Tuning a nanobody against YfcL

The target, the YfcL protein from Alteromonadales: MKNTLKSIQYGMLDCIEGEEEPAYTADDVTACITLLLEFMSTMESSEQTITTSTDHVDTLIVSLNTLNEECHNDLIAADEREEIRQFIEKVLLSAQVEMTMAVWPE

The starting nanobody: EVQLLESGGGEVQPGGSLRLSCAASGFTISDYYMSWYRQAPGKQREWVSTINRLGETFYAESVKGRFTISRDNAKNTLYLQMSSLRAEDTAVYYCAKSEGGPYFSGPPVDSWGQGTLVTVKP

Co-folded model of the target and the binder:
Amino acid sequence: MKNTLKSIQYGMLDCIEGEEEPAYTADDVTACITLLLEFMSTMESSEQTITTSTDHVDTLIVSLNTLNEECHNDLIAADEREEIRQFIEKVLLSAQVEMTMAVWPE
Amino acid sequence: EVQLLESGGGEVQPGGSLRLSCAASGFTISDYYMSWYRQAPGKQREWVSTINRLGETFYAESVKGRFTISRDNAKNTLYLQMSSLRAEDTAVYYCAKSEGGPYFSGPPVDSWGQGTLVTVKP
């Protein structure tokens, strides 16, 4: 899971490297990674049910969508959504919750 | 006994609006994930929108910005406000109760309503 977070982080930073007018900042990338780390910590801190797991994913998704809107939807595009979806599924699997995301809820 | 009773379907012109209602009994809607699904003729049933236990709302990309899910906990009723309707929105719309978001492959729908037909004339 840490390798997946590094991949997401580096990909976001690469998109703005050397940009004269970047769509988002390194602080925005840090905010995104922090949300993902907080989700992972929450899922690891207690035993989860299907319902509590979907509640935690929903909270994460709301936070990510809010952050992305503040970045004019440029921080988290289709490639980033796919990587984040994979991260969420790895965290769910580690918590022994058998769920996959079929679609990114808007 | 759990029951979900949809109403508000009908015929509408493109660009028009409709409001669907789903009266729930036998459970408290704010304790569950409540969703709208739709099924067009010859197609599989597809997810439209969800309101979760915290009142957070989610939409399929095809309806985001045009549809609004809401609930009235005092009336135990789920709503779908549809606007800017298009021919491709023509379908039977179903209210659904579940324990988790339907955009996941895991938790099944616990209960379905009977459906209400929405027809957007070409």
């Amino acid at each position: 899971m840490k390798n997946t977070l590094k991949s997401i982080q580096y990909g976001m930073l690469d998109c703005i490297e050397g940009e004269e007018e970047p769509a988002y900042t390194a602080d925005d990338v840090t905010a995104c990674i922090t949300l993902l780390l907080e989700f992972m910590s929450t899922m690891e801190s207690s035993e989860q049910t299907i319902t509590t797991s979907t509640d935690h994913v929903d909270t994460l998704i709301v936070s990510l969508n809010t952050l992305n809107e503040e970045c004019h939807n440029d921080l988290i595009a289709a490639d980033e959504r796919e990587e984040i979806r994979q991260f969420i599924e790895k965290v769910l699997l580690s918590a022994q919750v058998e769920m996959t995301m079929a679609v990114w809820p808007e | 006994e759990v029951q979900l009773l949809e109403s508000g379907g009908g015929e509408v012109q493109p660009g028009g609006s409709l409001r669907l209602s789903c009266a729930a009994s036998g459970f408290t809607i704010s304790d569950y994930y409540m969703s709208w699904y739709r099924q067009a003729p010859g197609k599989q049933r597809e997810w439209v929108s969800t309101i979760n236990r915290l009142g957070e709302t989610f939409y399929a990309e095809s309806v985001k910005g045009r549809f609004t899910i809401s609930r009235d906990n005092a009336k135990n009723t789920l709503y779908l406000q549809m606007s800017s309707l298009r021919a491709e929105d023509t379908a039977v719309y179903y209210c659904a109760k579940s324990e988790g978001g339907p955009y996941f492959s895991g938790p099944p729908v616990d209960s379905w309503g009977q459906g209400t037909l929405v027809t957007v004339k070409p």

The site combines a target helix, where acidic D55 and D58 sit among nonpolar I50, V57, I61 and V62, with a loop running from M99 to E106. The nanobody meets it with its three binding loops, CDR1 to CDR3, and part of its framework. Numbering is sequential along each chain rather than by an antibody scheme, and residues belong to the binder unless marked as the target's.

Nothing here is measured in a lab: every structure and outcome is a computed prediction. Each mutant is built on the baseline, the best design so far, and compared with it.

1. Does binding survive L54→R, F58→Y, G100→S and S105→L intact? In CDR2, L54 grazes target T59 and F58 rests on target D58, I61, V62 and P105. In CDR3, G100 skims target T54 and S105 hydrogen-bonds to target T100. Result: No, predicted binding weakens sharply. The mutant has no reliable modelled placement, and the four mutations cannot be separated.

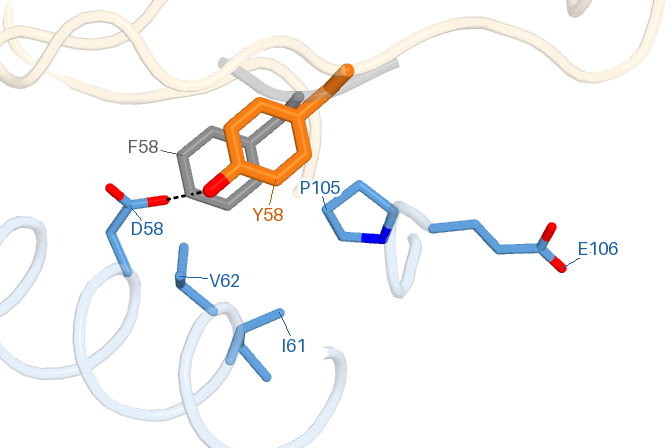
F58→Y beside target D58, I61, V62 and P105, with the old side chain gray, the new one orange and target residues blue. The close-ups each come from a single predicted structure, whose polar contacts are dashed; the text goes by what most predictions agree on, which may be fewer bonds.

2. Does Y103→L make a better or a worse binder? This CDR3 tyrosine hydrogen-bonds to target D58, pairs backbones with target A102 and leans on target V103 and P105. Result: A far worse binder, by prediction. No dependable complex emerges, plausibly because leucine offers neither the flat ring nor the hydroxyl.

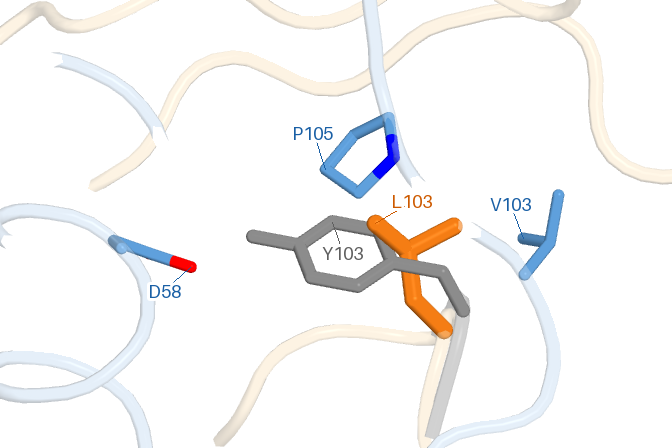
Y103→L beside target D58, V103 and P105.

3. Do Y59→M, G100→I, G101→N and P107→N raise, lower or preserve binding? Y59 in CDR2 pairs backbones with target E106. In CDR3, both glycines brush target T54, and P107 lies against target I50 and M99. Result: They raise predicted binding, and all four enter the baseline. M59 keeps the backbone bond, I100 meets target I50, and N101 hydrogen-bonds to target D58, while N107 makes no lasting contact. Y103 gains packing against target V57 and M101, and Y33 loses hydrogen bonds to target D55 and the T54 backbone. Giving the glycine positions side chains that suit their neighbours may explain the gain, though no mutation is isolated.

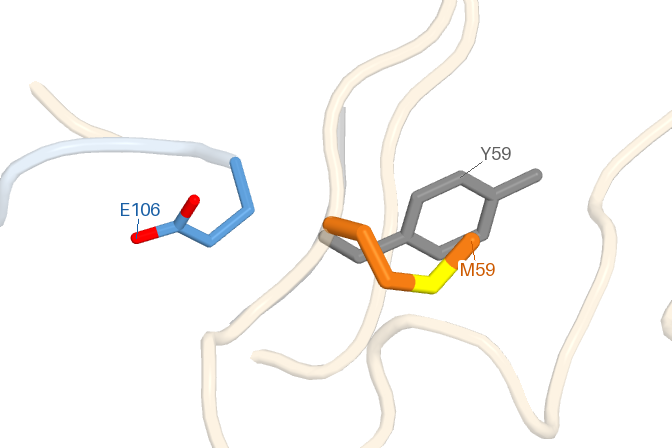
Y59→M beside target E106.

4. Do Y33→R, N101→R, Y103→N and F104→Y affect binding? Y33 in CDR1, N101 and Y103 all hydrogen-bond to target D58, while F104 in CDR3 nestles among target T54, V57, M99 and M101. Result: They seem to: predicted binding falls steeply. With no trustworthy complex, the cause is unclear, but adding arginines near an aspartate is evidently no guarantee of a fit.

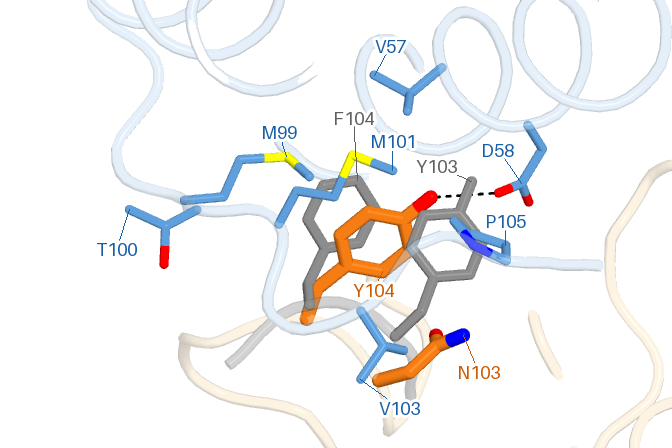
Y103→N and F104→Y beside target V57, D58, M99, M101 and P105.

5. Does binding survive F58→R intact? The phenylalanine spans the target's helix and loop, touching D58, I61, V62 and P105. Result: No, it is predicted to weaken greatly. The binder finds no convincing position. Arginine could in principle pair with target D58, but this mostly nonpolar patch probably suits a ring better than a charge.

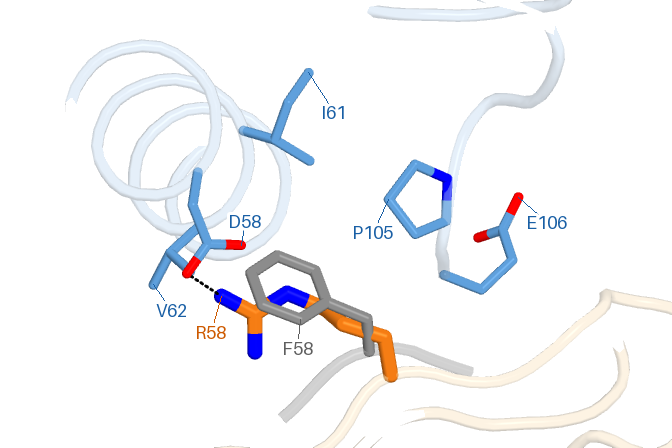
F58→R beside target D58, I61, V62 and P105.

6. Do R53→Y, E56→V, I100→F and F104→N make a better or a worse binder? In CDR2, R53 forms a salt bridge with target D55, and E56 touches target V62 near the like-charged D58. I100 contacts target I50, and F104 the patch around target M99. Result: A much worse predicted binder. Its placement is uncertain. Losing both a charge pair and a hydrophobic ring may contribute.

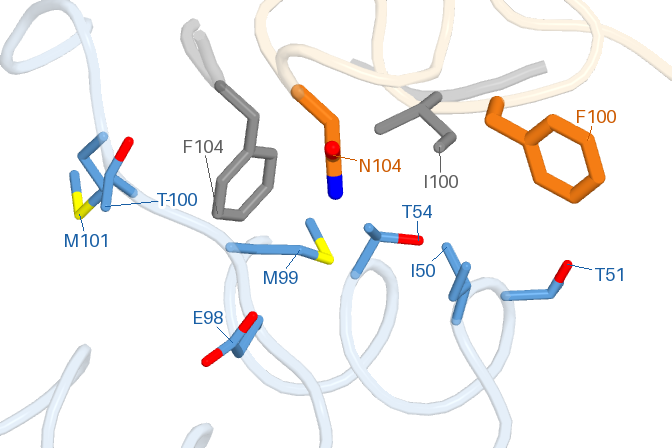
F104→N and I100→F, laid onto the baseline's pose, beside target I50, T54, M99 and M101.

7. Do Y33→W, F58→T, F104→T and S105→L raise, lower or preserve binding? Y33 hydrogen-bonds to target T54 and D58, and S105 to target T100, while both phenylalanines bridge the target's helix and loop. Result: They lower predicted binding severely. No clear bound arrangement appears. Threonines may be too small to replace the rings, although the other mutations could matter too.

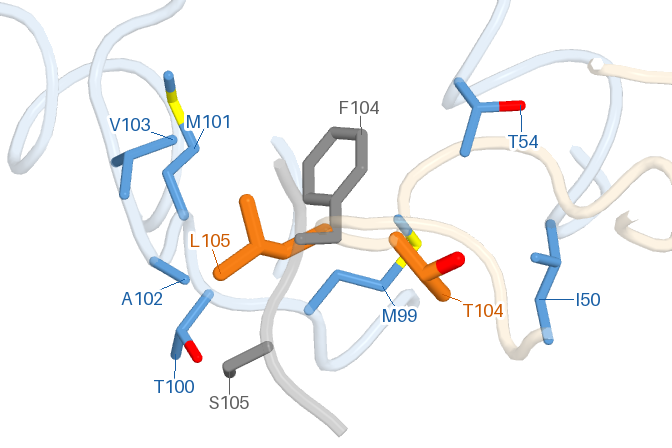
F104→T and S105→L, laid onto the baseline's pose, beside target T54, M99, T100 and M101.

8. Do R53→V, F58→Y, N101→F and Y103→N affect binding? R53 pairs with target D55, F58 covers target I61 and V62, and N101 and Y103 hydrogen-bond to target D58. Result: Apparently so: modelled binding is far weaker. The complex is too uncertain to read, but stripping partners from both target aspartates is a plausible cost.

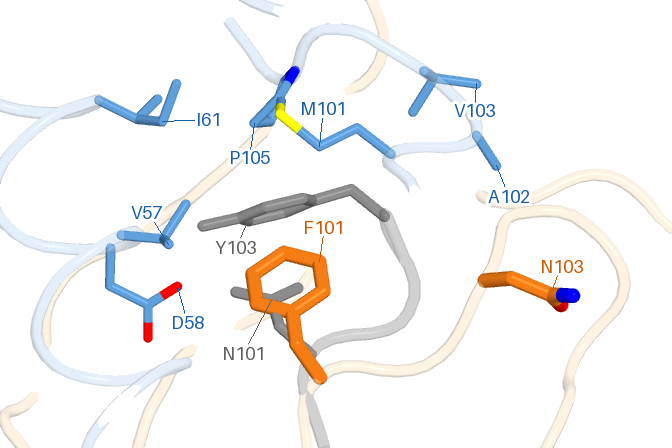
Y103→N and N101→F, laid onto the baseline's pose, beside target V57, D58, M101 and P105.

9. Does binding survive V109→I intact? This CDR3 valine has no persistent contact with the target. Result: Yes, predicted binding is about the same, and the baseline keeps valine. Isoleucine also stays clear of the target, which probably explains why its extra carbon matters little.

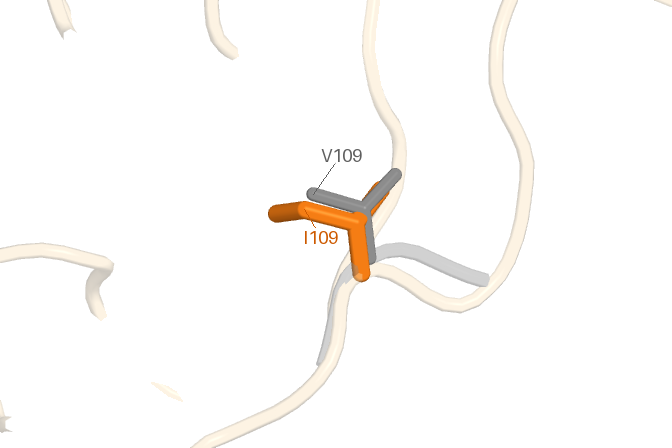
V109→I, with no target residue close enough to draw.

10. Does N52→R make a better or a worse binder? This CDR2 asparagine hydrogen-bonds to target D58. Result: A far worse binder in the prediction. No credible placement is found. The charges are complementary, but Y33, N101 and Y103 already surround that aspartate, so a long arginine may simply lack room.

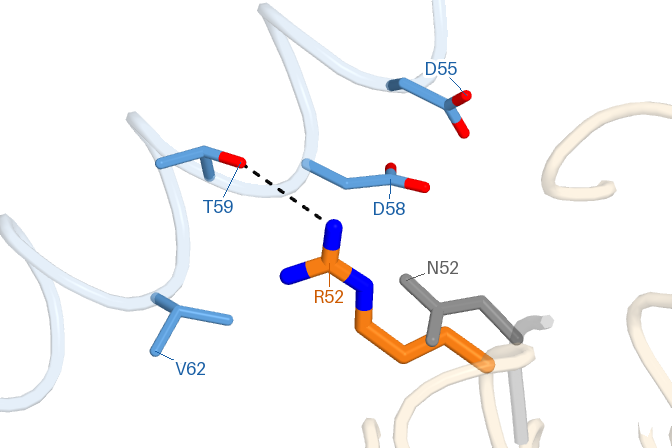
N52→R beside target D55, D58, T59 and V62.

11. Do M59→Y, I100→G, S105→G and V109→I raise, lower or preserve binding? M59 pairs backbones with target E106, I100 touches target I50, S105 bonds to target T100 through backbone and side chain, and V109 has no stable partner. Result: They lower computed binding greatly. The backbone pairings persist, but G100 merely grazes target T54 and G105 lacks serine's side-chain bonds. Framework K64 trades its salt bridge with target E106 for a bond to that residue's backbone, and Y33 regains a hydrogen bond to target D55. The glycines may cost contacts and loosen CDR3, though neither is tested alone.

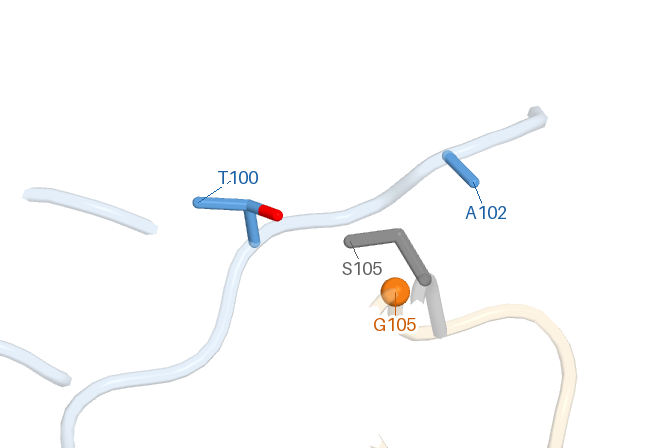
S105→G beside target T100 and A102.

12. Does F104→Y affect binding? The ring sits against target T54, V57, M99 and M101. Result: It seems to: predicted binding weakens. Tyrosine touches the same residues, so the contacts don't explain the drop. Its hydroxyl may be costly to bury in such nonpolar surroundings.

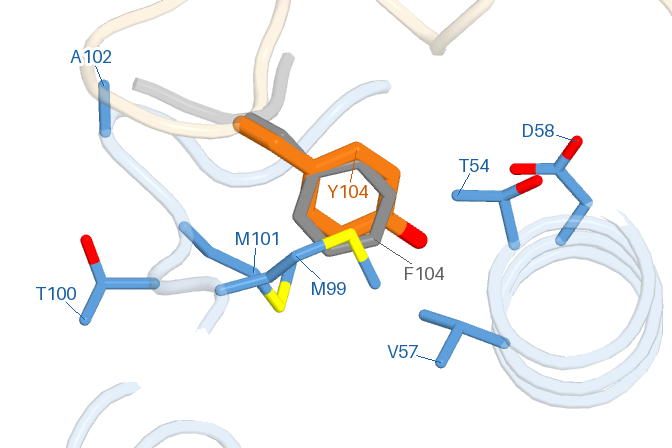
F104→Y beside target T54, V57, M99 and M101.

13. Does binding survive S105→K intact? Serine holds target T100 through both its backbone and its hydroxyl. Result: Yes, expected binding is comparable, and serine stays in the baseline. Lysine keeps the backbone bond and lies along target T100 and A102. Either that packing offsets the lost hydroxyl bonds, or they contribute little.

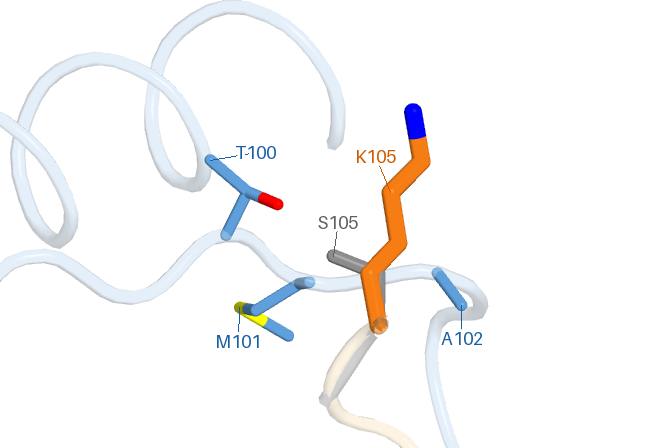
S105→K beside target T100, M101 and A102.

14. Does E56→M make a better or a worse binder? The glutamate touches target V62, with its negative charge close to target D58. Result: Neither; predicted binding stays comparable, and the baseline is unchanged. Methionine removes the like-charge pairing and rests on target D58, T59 and V62, but I100 loses touch with target I50. The effects may cancel.

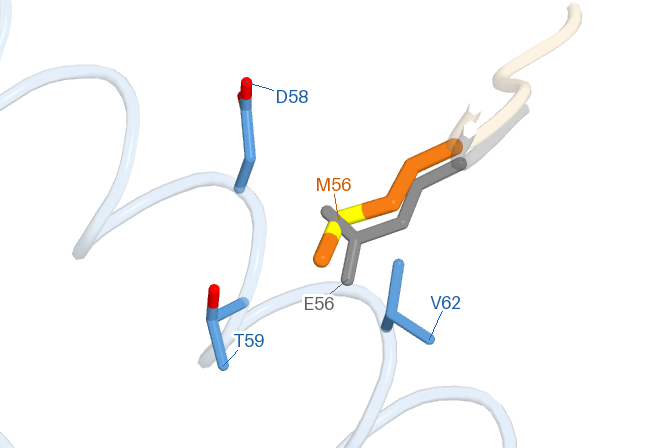
E56→M beside target D58, T59 and V62.

15. Does Y103→F raise, lower or preserve binding? Y103 hydrogen-bonds to the side chain and backbone of target D58, contacts target V57, M101 and P105, and pairs backbones with target A102 and V103. Result: It lowers predicted binding. Phenylalanine still bonds to target A102 and touches target V103 and P105, but the other interactions disappear. The hydroxyl probably ties the ring to the helix. The loss is milder than with leucine on the earlier baseline, suggesting the ring helps too.

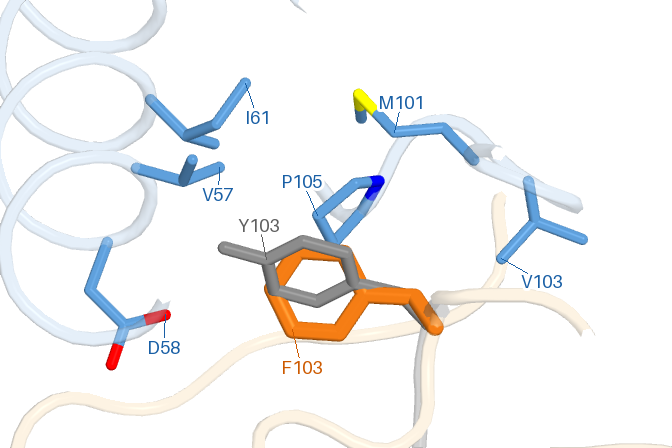
Y103→F beside target V57, D58, M101, V103 and P105.

16. Do R53→L, Y103→R, F104→Y and S105→R affect binding? R53 pairs with target D55, Y103 and F104 share target V57 and M101, and S105 bonds to target T100. Result: They appear to: computed binding drops drastically. No reliable complex forms in the model. F104→Y is unfavorable alone, and losing the Y103 ring likely adds to the damage.

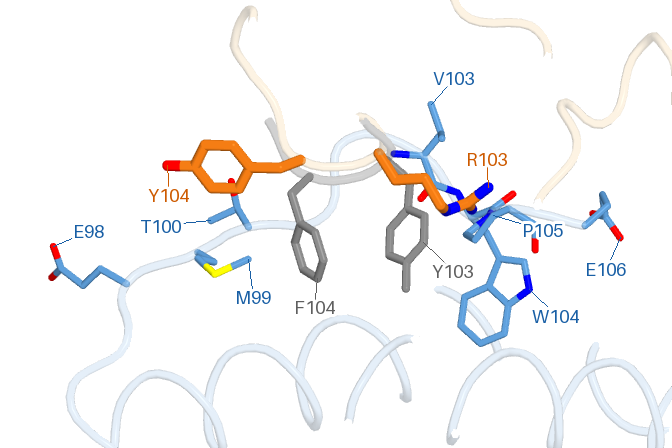
Y103→R and F104→Y, laid onto the baseline's pose, beside target M99, T100, V103 and P105.

17. Does binding survive Y33→N intact? This CDR1 tyrosine hydrogen-bonds to target T54 and D58 and presses against the latter. Result: Yes, and predicted binding improves greatly, making this the new baseline. N33 only brushes target D58, yet E56 now touches and hydrogen-bonds to target T59, and Y103 settles against target D58. Removing a bulky ring may let its neighbours seat better, outweighing the bonds given up.

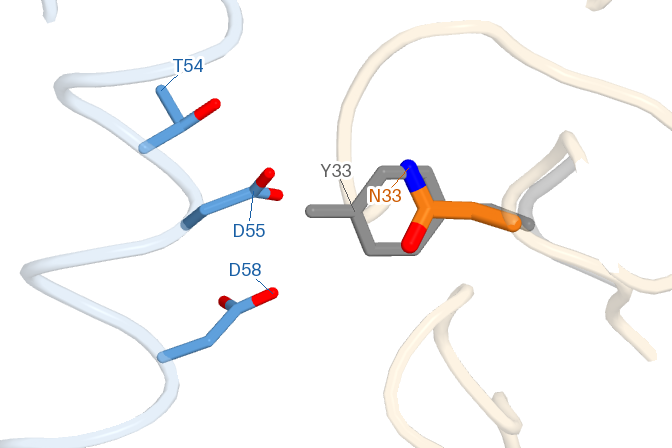
Y33→N beside target T54, D55 and D58.

18. Do L54→I, E56→D, F58→V and Y103→F make a better or a worse binder? L54 skims target T59, E56 bonds to it, F58 covers the patch around target I61, and Y103 bonds to target D58. Result: A far worse predicted binder. Its position is unresolved. Y103→F already costs binding in the earlier prediction, and shorter side chains at 56 and 58 may compound that.

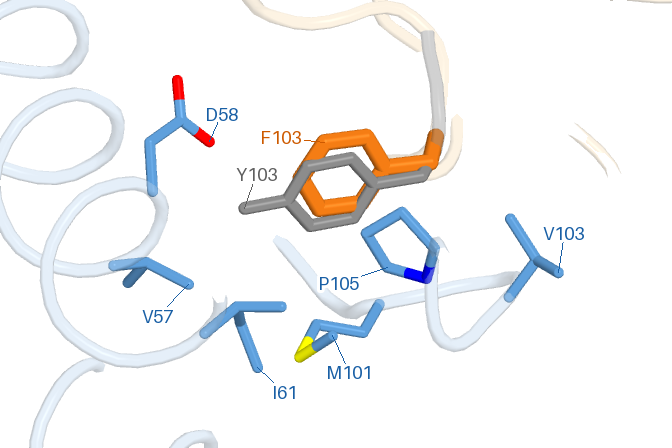
Y103→F beside target V57, D58, I61, M101 and P105.

19. Does M59→H raise, lower or preserve binding? Methionine lies against target E106 and pairs backbones with it. Result: It roughly preserves predicted binding, and the baseline keeps methionine. Histidine loses the packing but retains the backbone bond, as tyrosine does here, suggesting the main chain matters most.

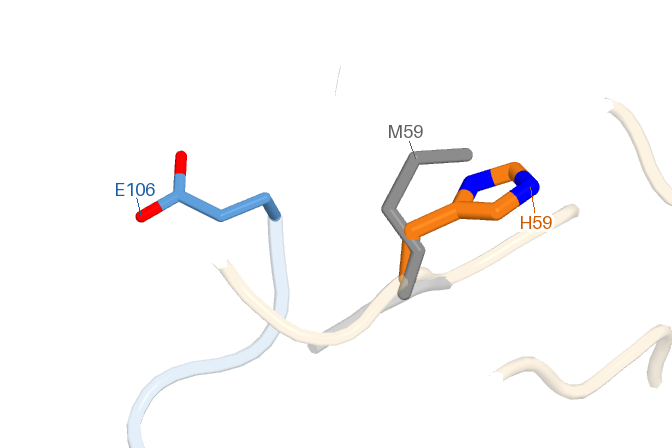
M59→H beside target E106.

The best design overall is mutant 17, which carries Y33→N, Y59→M, G100→I, G101→N and P107→N. Its interface is confidently modelled, and it is predicted to bind far better than the starting nanobody.

Its sequence: EVQLLESGGGEVQPGGSLRLSCAASGFTISDYNMSWYRQAPGKQREWVSTINRLGETFMAESVKGRFTISRDNAKNTLYLQMSSLRAEDTAVYYCAKSEINPYFSGNPVDSWGQGTLVTVKP

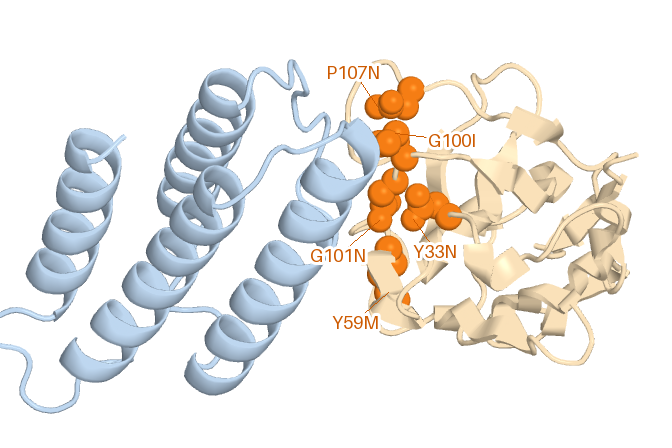
The final complex, with the target pale blue, the binder pale orange and side chains that differ from the start as orange spheres.

So what does YfcL want from a binder? The predictions favor aromatic rings that bridge its helix and loop: phenylalanine at binder positions 58 and 104, against largely nonpolar patches, and tyrosine at 103, whose hydroxyl reaches target D58. Around that aspartate they favor compact polar residues, with asparagines at 52 and 101 supplying hydrogen bonds and another at 33 apparently leaving room.

The favored design also sets I100 against target I50, R53 against target D55, and K64 against target E69 and E106, though none is tested alone. Positions 59 and 105 hold the target's loop through backbone bonds and, like 56 and 109, tolerate the single substitutions tried.

The predictions argue against arginine at 52 or 58, a return to tyrosine at 33, adding a hydroxyl at 104 or removing the one at 103, and, less certainly, glycines at 100 and 105. At this acidic site, fit appears to count for more than added positive charge.